# Side-chain choices in a minibinder for a Streptomyces SMI1-KNR4 cell-wall protein

Target, the SMI1-KNR4 protein or possibly one domain of it: MALAKFTGSFHGTHGFPPDQNAVMLATDDSHRATGGLVDLTPIPSDLTALYWVISEALLPGIDSGYFIHSPATAAEHFREYGSVPVDGEAIVFASDGGGHLFAISDSGHIWKSTTASWFDDFEVAASSLQEFLEHISQRITSRP

Starting minibinder, 63 residues: RRRRVLKLALRIVVGKTFNVFEPGSPEEDAFLDDLVDKVERDGPGSVTPEDIREFYRRVAAAR

Here is the predicted structure of the unmutated complex.
Amino acid sequence: MALAKFTGSFHGTHGFPPDQNAVMLATDDSHRATGGLVDLTPIPSDLTALYWVISEALLPGIDSGYFIHSPATAAEHFREYGSVPVDGEAIVFASDGGGHLFAISDSGHIWKSTTASWFDDFEVAASSLQEFLEHISQRITSRP
Amino acid sequence: RRRRVLKLALRIVVGKTFNVFEPGSPEEDAFLDDLVDKVERDGPGSVTPEDIREFYRRVAAAR
């Protein structure tokens, strides 16, 4: 099983380079990687829906930066560090440019680490993945 | 609920590089709804670079 090469996927998903931003469309390989993640740990259906459309996003130009991790990367992180013990269990799926981590729990809440550490406190950052994505979407279309 | 996630993910894909539509405009919504319908109909990974290029072409034709 092989993951799609980033360079090939990158060029097909954007019409011109915004300086640093890149969003990768989901492929058969990334969908198989989502299955691998689900084999390790159940994930909320909202996260599965996100992975139906994108495999990862690199958005360094938005706020301090936002990075939505691929399902393969999320699986790697889960193998190494496990889930975050908030609201039962939460799986880390994203990070920001300050190194803060974002996790999603079964309730659908998005939790953000208070430091650049997997092992410190997490606080609610959004009530849902929709709210989290809406924030990112609005920042993409707005100029400072 | 799933449909809203799909739509927001697709909006992130099209990003500000597609600034011909106002964010949240009826034109943007209609195009994004068409892509969401495709994902719901055809499954994961069904939106392709060609679908995104058609978005650009429709945008260019609307000028």

## The site

The binder's first helix lies against two helical stretches of the target, one bearing Ala49, Leu50, Trp52 and Val53, the other Leu133, Ile136 and Ile140. Binder Val5, Leu8, Ala9 and Ile12 meet this largely hydrophobic surface, which is bordered by target Asp46, Gln130 and Glu134. A binder loop containing Pro44 and Gly45 sits beside target Trp52.

All structures and binding effects here are computed, and none has been tested by experiment. Each variant is built on and compared with the working design, the best so far, which is initially the starting sequence.

## Leucine 6 to valine and lysine 16 to glutamate

In the model, mutating leucine 6 to valine and lysine 16 to glutamate appears to have little effect on binding. Binder position 6 trades target Ala49 for Val53. Binder Lys16 only grazes the target, whereas Glu16 hydrogen-bonds to target Asn21, forms a salt bridge with Arg143 and rests against Val23, Leu59 and Ile140. The cost of stripping water from a carboxylate may offset these contacts, or the two mutations may cancel. Neither is kept.

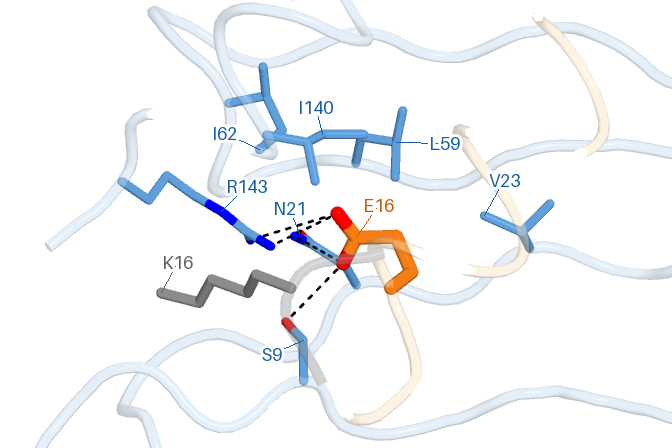
Lysine 16 to glutamate near target Asn21, Val23 and Arg143, with the old binder overlaid on the new pose, the old side chain gray, the new one orange and target residues blue. Only one of the repeated predictions is pictured each time, with dashes for its possible hydrogen bonds; some don't hold up in repeat predictions, and the text doesn't count them.

## Valine 20 to leucine

Compared with the working design, the binder carrying valine 20 to leucine shows essentially no change in predicted affinity. Neither side chain makes lasting contact with the target from this loop, so the extra carbon presumably has little to bury against. Valine stays.

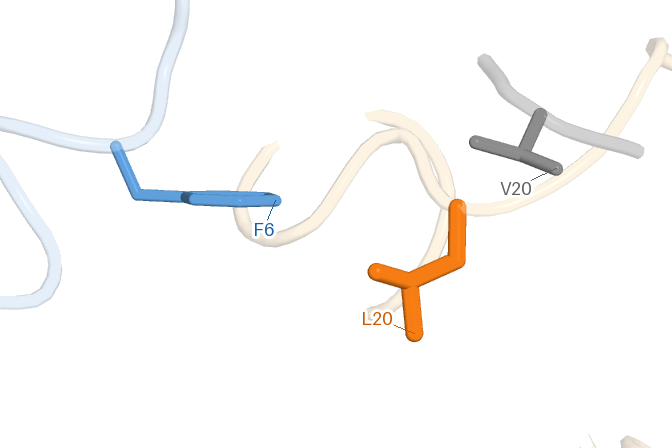
Valine 20 to leucine with target Phe6, the old binder overlaid on the new pose.

## Arginine 4 to leucine

In silico, arginine 4 to leucine should leave affinity about the same. Leucine preserves the first helix's contact with target Gln130 but gives up the salt bridge to Glu134. That ion pair may contribute little, as is common where water competes for the charges. The mutation is set aside.

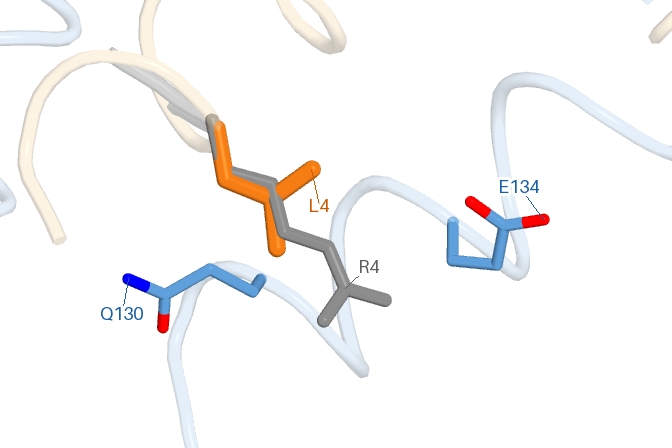
Arginine 4 to leucine beside target Gln130 and Glu134.

## Threonine 17 to isoleucine

With threonine 17 to isoleucine, computed affinity stays roughly level with the working design. Neither residue, late in the first helix, engages the target consistently. The pose shifts and binder Val39 reaches target Val53, without evident benefit. Threonine remains.

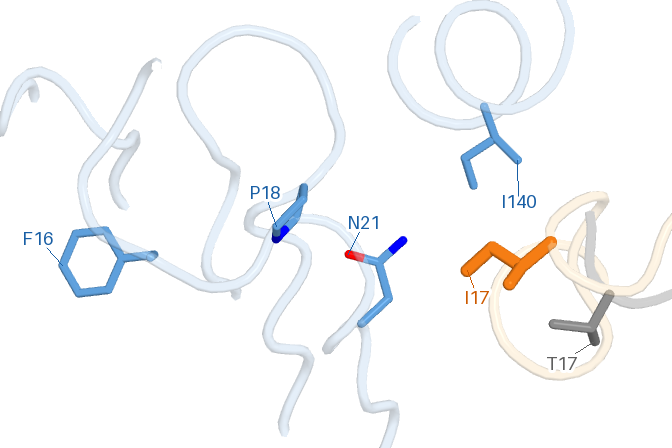
Threonine 17 to isoleucine with target Phe16, Pro18, Asn21 and Ile140.

## Arginine 1 to serine

The arginine 1 to serine variant is predicted to bind the target better. Both residues hydrogen-bond to target Gln130 through the binder's backbone, which needs no long side chain. Elsewhere, binder Val39 gains target Val53, while binder Arg2 leaves target Ala49. These small changes do not clearly explain the gain. Ser1 enters the working design.

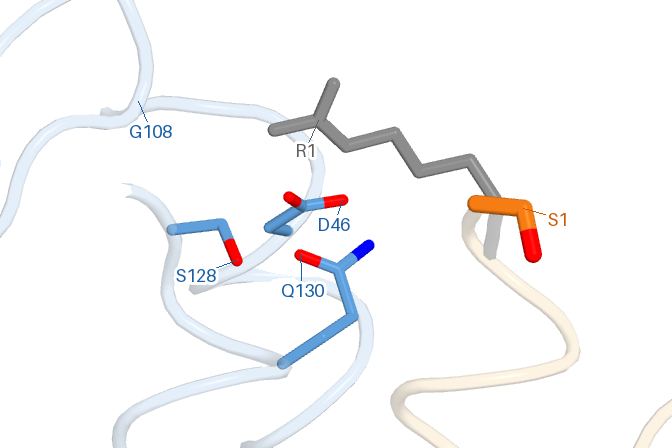
Arginine 1 to serine near target Asp46, Ser128 and Gln130.

## Valine 13 to methionine and threonine 48 to tyrosine

Combining valine 13 to methionine with threonine 48 to tyrosine appears to impair modeled binding severely. In the binder's first helix, Met13 keeps target Val23 and Leu25 but loses Ile54, and nearby binder Ala9 loses target Val53 and Ile54. Binder loop position 48 merely swaps a glancing contact with target Leu25 for one with Phe10. The longer methionine may disturb the seating of the helix, though the pair prevents assigning blame. Both are dropped.

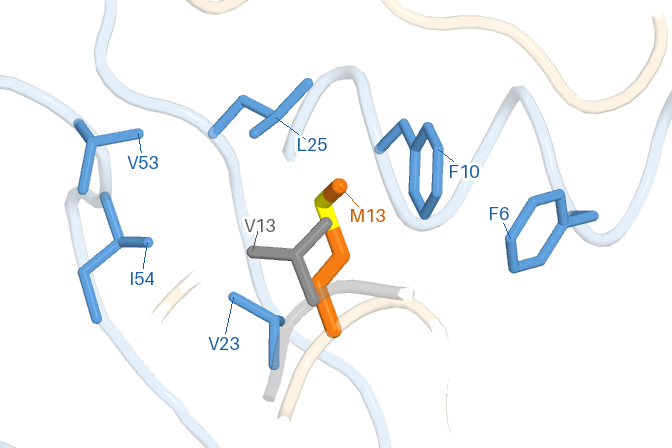
Valine 13 to methionine among target Val23, Leu25, Val53 and Ile54.

## Phenylalanine 21 to lysine

Relative to the working design, the binder carrying phenylalanine 21 to lysine shows a gain in predicted affinity. The phenylalanine has no stable partner on the target, and the lysine only brushes target Thr141. Meanwhile, binder Lys16 settles against target Asn21 and Ala22 and hydrogen-bonds to the Asn21 backbone, while binder Ile12 loses target Val23. The benefit may therefore be indirect, with a polar loop residue letting its neighbors sit differently. Lys21 is carried forward.

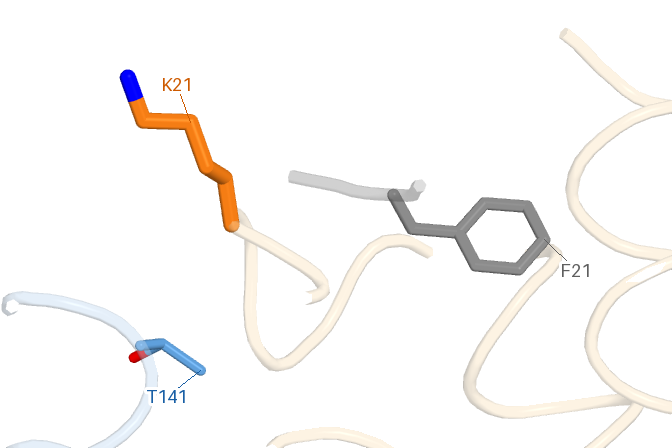
Phenylalanine 21 to lysine near target Thr141, the old binder overlaid on the new pose.

## Serine 1 to proline and alanine 9 to leucine

By calculation, serine 1 to proline together with alanine 9 to leucine should lower affinity sharply. In the working design, binder Ser1 hydrogen-bonds to target Gln130, and binder Ala9 nestles against target Val53 and Ile54. The variant cannot be placed reliably on the target, so its contacts are unknown. Proline could disturb the terminal backbone, and leucine could crowd the interface. Neither is retained.

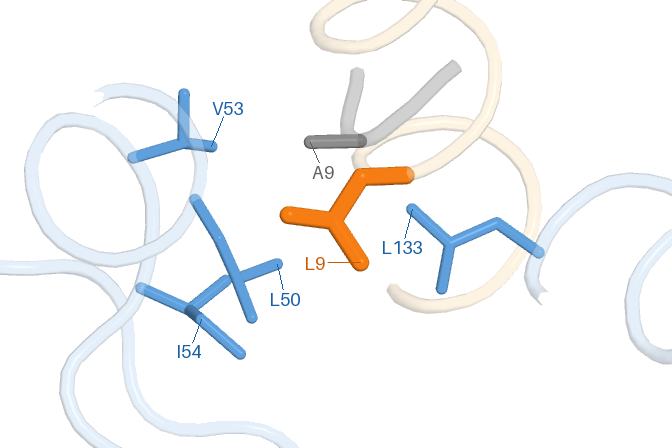
Alanine 9 to leucine with target Leu50, Val53, Ile54 and Leu133.

## Leucine 8 to histidine and proline 44 to methionine

With leucine 8 to histidine and proline 44 to methionine, expected affinity sinks far below that of the working design. Binder Leu8 normally covers target Gln130, Leu133 and Glu134, while binder Pro44 lies against target His31 and Trp52. No trustworthy arrangement emerges for the variant. A polar ring on the helix's hydrophobic face and a looser loop are both plausible causes. The pair is discarded.

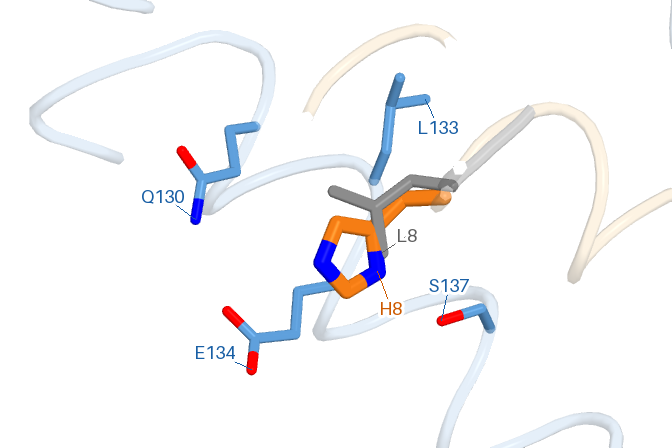
Leucine 8 to histidine with target Gln130, Leu133, Glu134 and Ser137.

## Alanine 9 to leucine

The variant with only alanine 9 to leucine is predicted to bind far worse. Again the model finds no dependable binding mode, so this mutation does severe damage even without proline at position 1. The likely reason is steric: the space against target Val53 and Ile54 seems to fit a methyl group but not leucine's branched chain. Alanine stays.

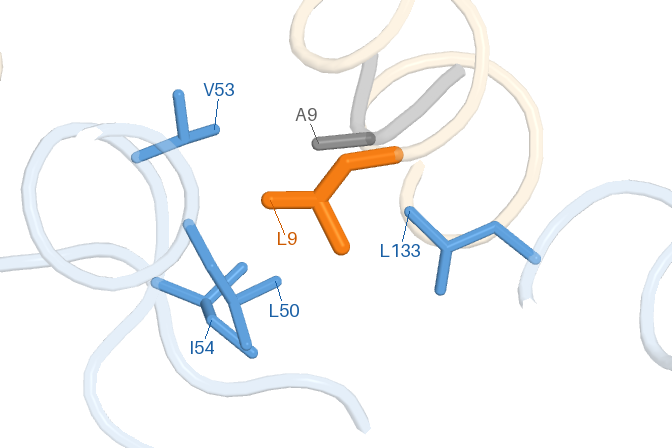
Alanine 9 to leucine beside target Leu50, Val53, Ile54 and Leu133.

## Lysine 16 to valine and valine 20 to leucine

Mutating lysine 16 to valine and valine 20 to leucine appears to improve modeled binding. Binder Val16 gives up lysine's hydrogen bond but keeps target Asn21, Ala22 and Val23 and adds Leu59 and Ile140. Binder Leu20 only skims target Ile140 and Thr141. Elsewhere, binder Asn19 hydrogen-bonds to target Arg143 and binder Ile52 meets target Leu25, while binder Val39 loses target Val53.

A compact nonpolar residue plausibly suits this hydrophobic patch better than lysine or glutamate. Leu20 alone was neutral, which also points toward Val16, but that comparison used an earlier design. Both mutations join the working design.

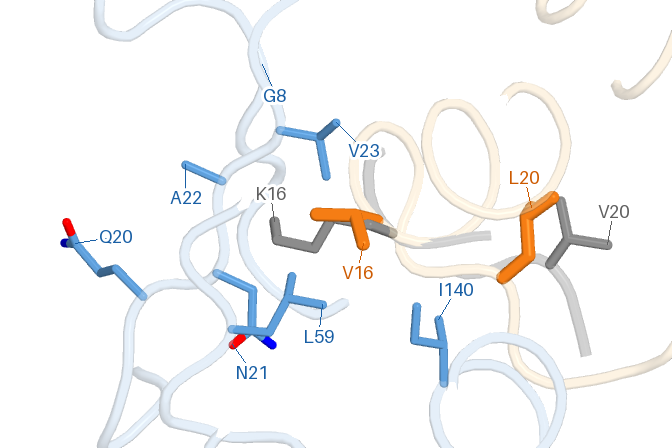
Lysine 16 to valine and valine 20 to leucine near target Asn21, Ala22, Val23, Leu59 and Ile140.

## Valine 5 to glutamate

Against the working design, the binder carrying valine 5 to glutamate shows a loss of predicted affinity. Binder Val5 fits among target Asp46, Ala49, Leu50, Leu129 and Gln130. Glutamate hydrogen-bonds to the target's Leu50 backbone, but sheds much of that packing and brings its negative charge close to Asp46. Repulsion and poorer hydrophobic contact probably outweigh the new bond. Valine is retained.

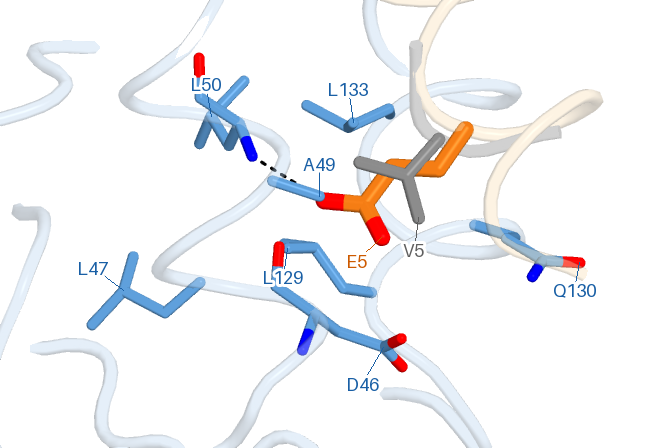
Valine 5 to glutamate among target Asp46, Ala49, Leu50, Leu129 and Gln130.

## Glycine 24 to phenylalanine and glycine 45 to methionine

In silico, glycine 24 to phenylalanine with glycine 45 to methionine should raise affinity. Binder Phe24 reaches target Thr141, where glycine made no regular contact. Binder Met45 preserves the backbone hydrogen bond with target Trp52 and extends across Ala26, Thr27, Asp28 and His31. Binder Glu22 also gains a backbone hydrogen bond with target Thr141. Both loops seem to bury more surface, although their contributions cannot be separated. Both mutations are adopted.

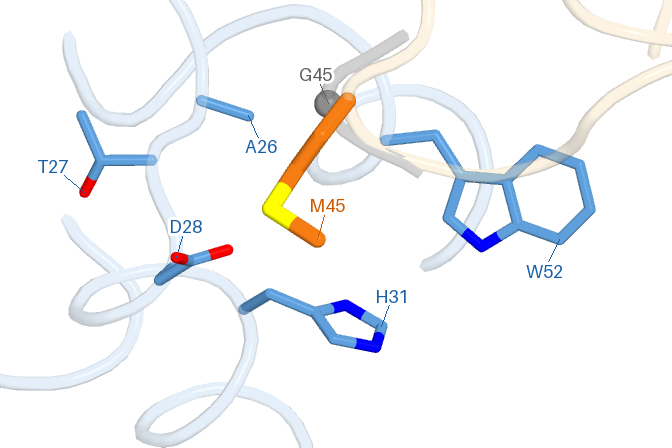
Glycine 45 to methionine with target Ala26, Thr27, Asp28, His31 and Trp52.

## Valine 13 to methionine and proline 44 to leucine

With valine 13 to methionine and proline 44 to leucine, computed affinity falls far below that of the working design. Binder Met13 keeps target Leu25 and adds Val23. Binder Leu44, however, leaves target His31 and Trp52 for Ala26 and Val53, and neighboring Met45 loses target Ala26, Asp28 and His31. Loop rearrangement may explain the loss, but Met13 is also suspect, since both pairs containing it fare badly. The working design is unchanged.

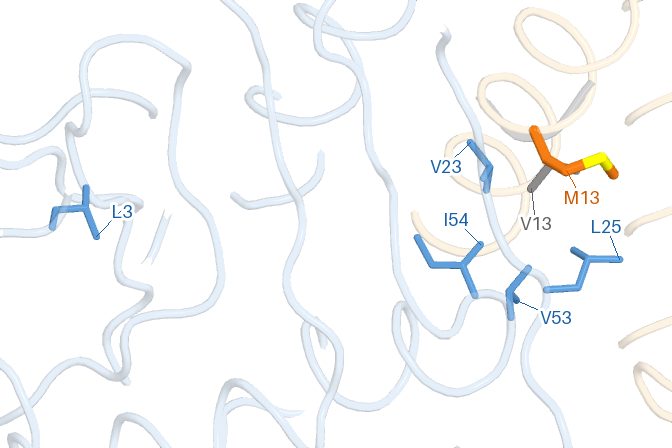
Valine 13 to methionine near target Leu3, Val23, Leu25, Val53 and Ile54.

## Proline 23 to valine

The proline 23 to valine variant is expected to bind about as well as the working design. Either residue makes only marginal contact with target Thr141, suggesting that this loop position does not depend on proline's ring. The mutation is not kept.

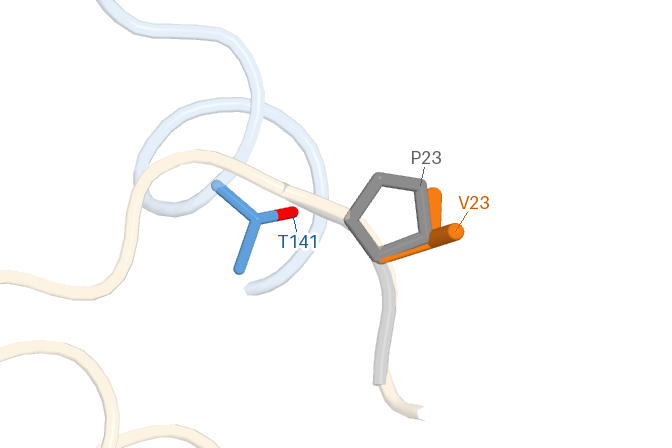
Proline 23 to valine beside target Thr141.

## Proline 44 to methionine

On its own, proline 44 to methionine appears to impair binding in the model. Like leucine, methionine abandons target His31 and Trp52, here for Leu25 and Val53. Binder Leu6 and Thr17 gain contacts, but binder Val5, Val16 and Val39 lose target Leu129, Leu59 and Trp52, respectively. Proline's rigid ring probably holds the loop against the two aromatic side chains, consistent with every replacement tried here. Proline stays.

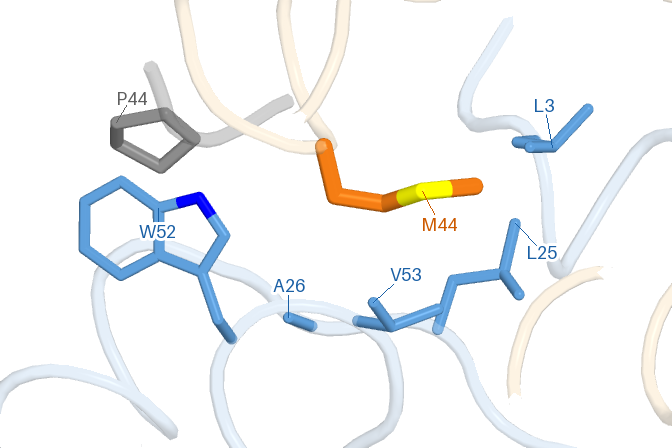
Proline 44 to methionine near target Leu25, Ala26, Trp52 and Val53, the old binder overlaid on the new pose.

## The final design

The best design carries arginine 1 to serine, lysine 16 to valine, valine 20 to leucine, phenylalanine 21 to lysine, glycine 24 to phenylalanine and glycine 45 to methionine. It is predicted to bind far better than the start, and its interface is modeled with confidence.

Final sequence: SRRRVLKLALRIVVGVTFNLKEPFSPEEDAFLDDLVDKVERDGPMSVTPEDIREFYRRVAAAR

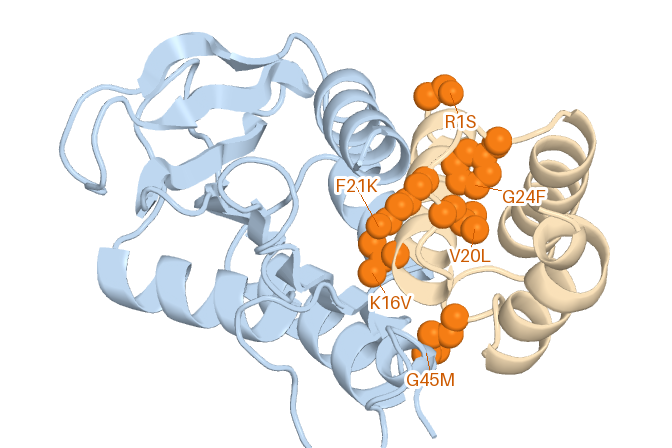
The whole final complex, with the target pale blue, the binder pale orange and side chains that differ from the start as orange spheres.

## What this target wants from a binder

The predictions favor a first helix with a closely fitted, nonpolar face. Binder Val5 lies by target Leu50, the small Ala9 against target Val53, Val13 on target Leu25, and Val16 among target Val23, Leu59 and Ile140. Binder Leu8 and Ile12 cover target Leu133.

In the loops, they favor binder Pro44 against target His31 and Trp52, with position 45 hydrogen-bonded to the target's Trp52 backbone. The large binder residues Phe24 and Met45 are favored as a pair, and Ser1 and Lys21 each help for less obvious reasons. Binder positions 4, 17, 20 and 23 tolerate the substitutions tried.

The predictions argue against bulk at binder position 9, a negative charge at position 5 beside target Asp46, and replacement of binder Pro44. Methionine at binder position 13 and histidine at 8 also warrant caution, although each was tested only alongside another mutation.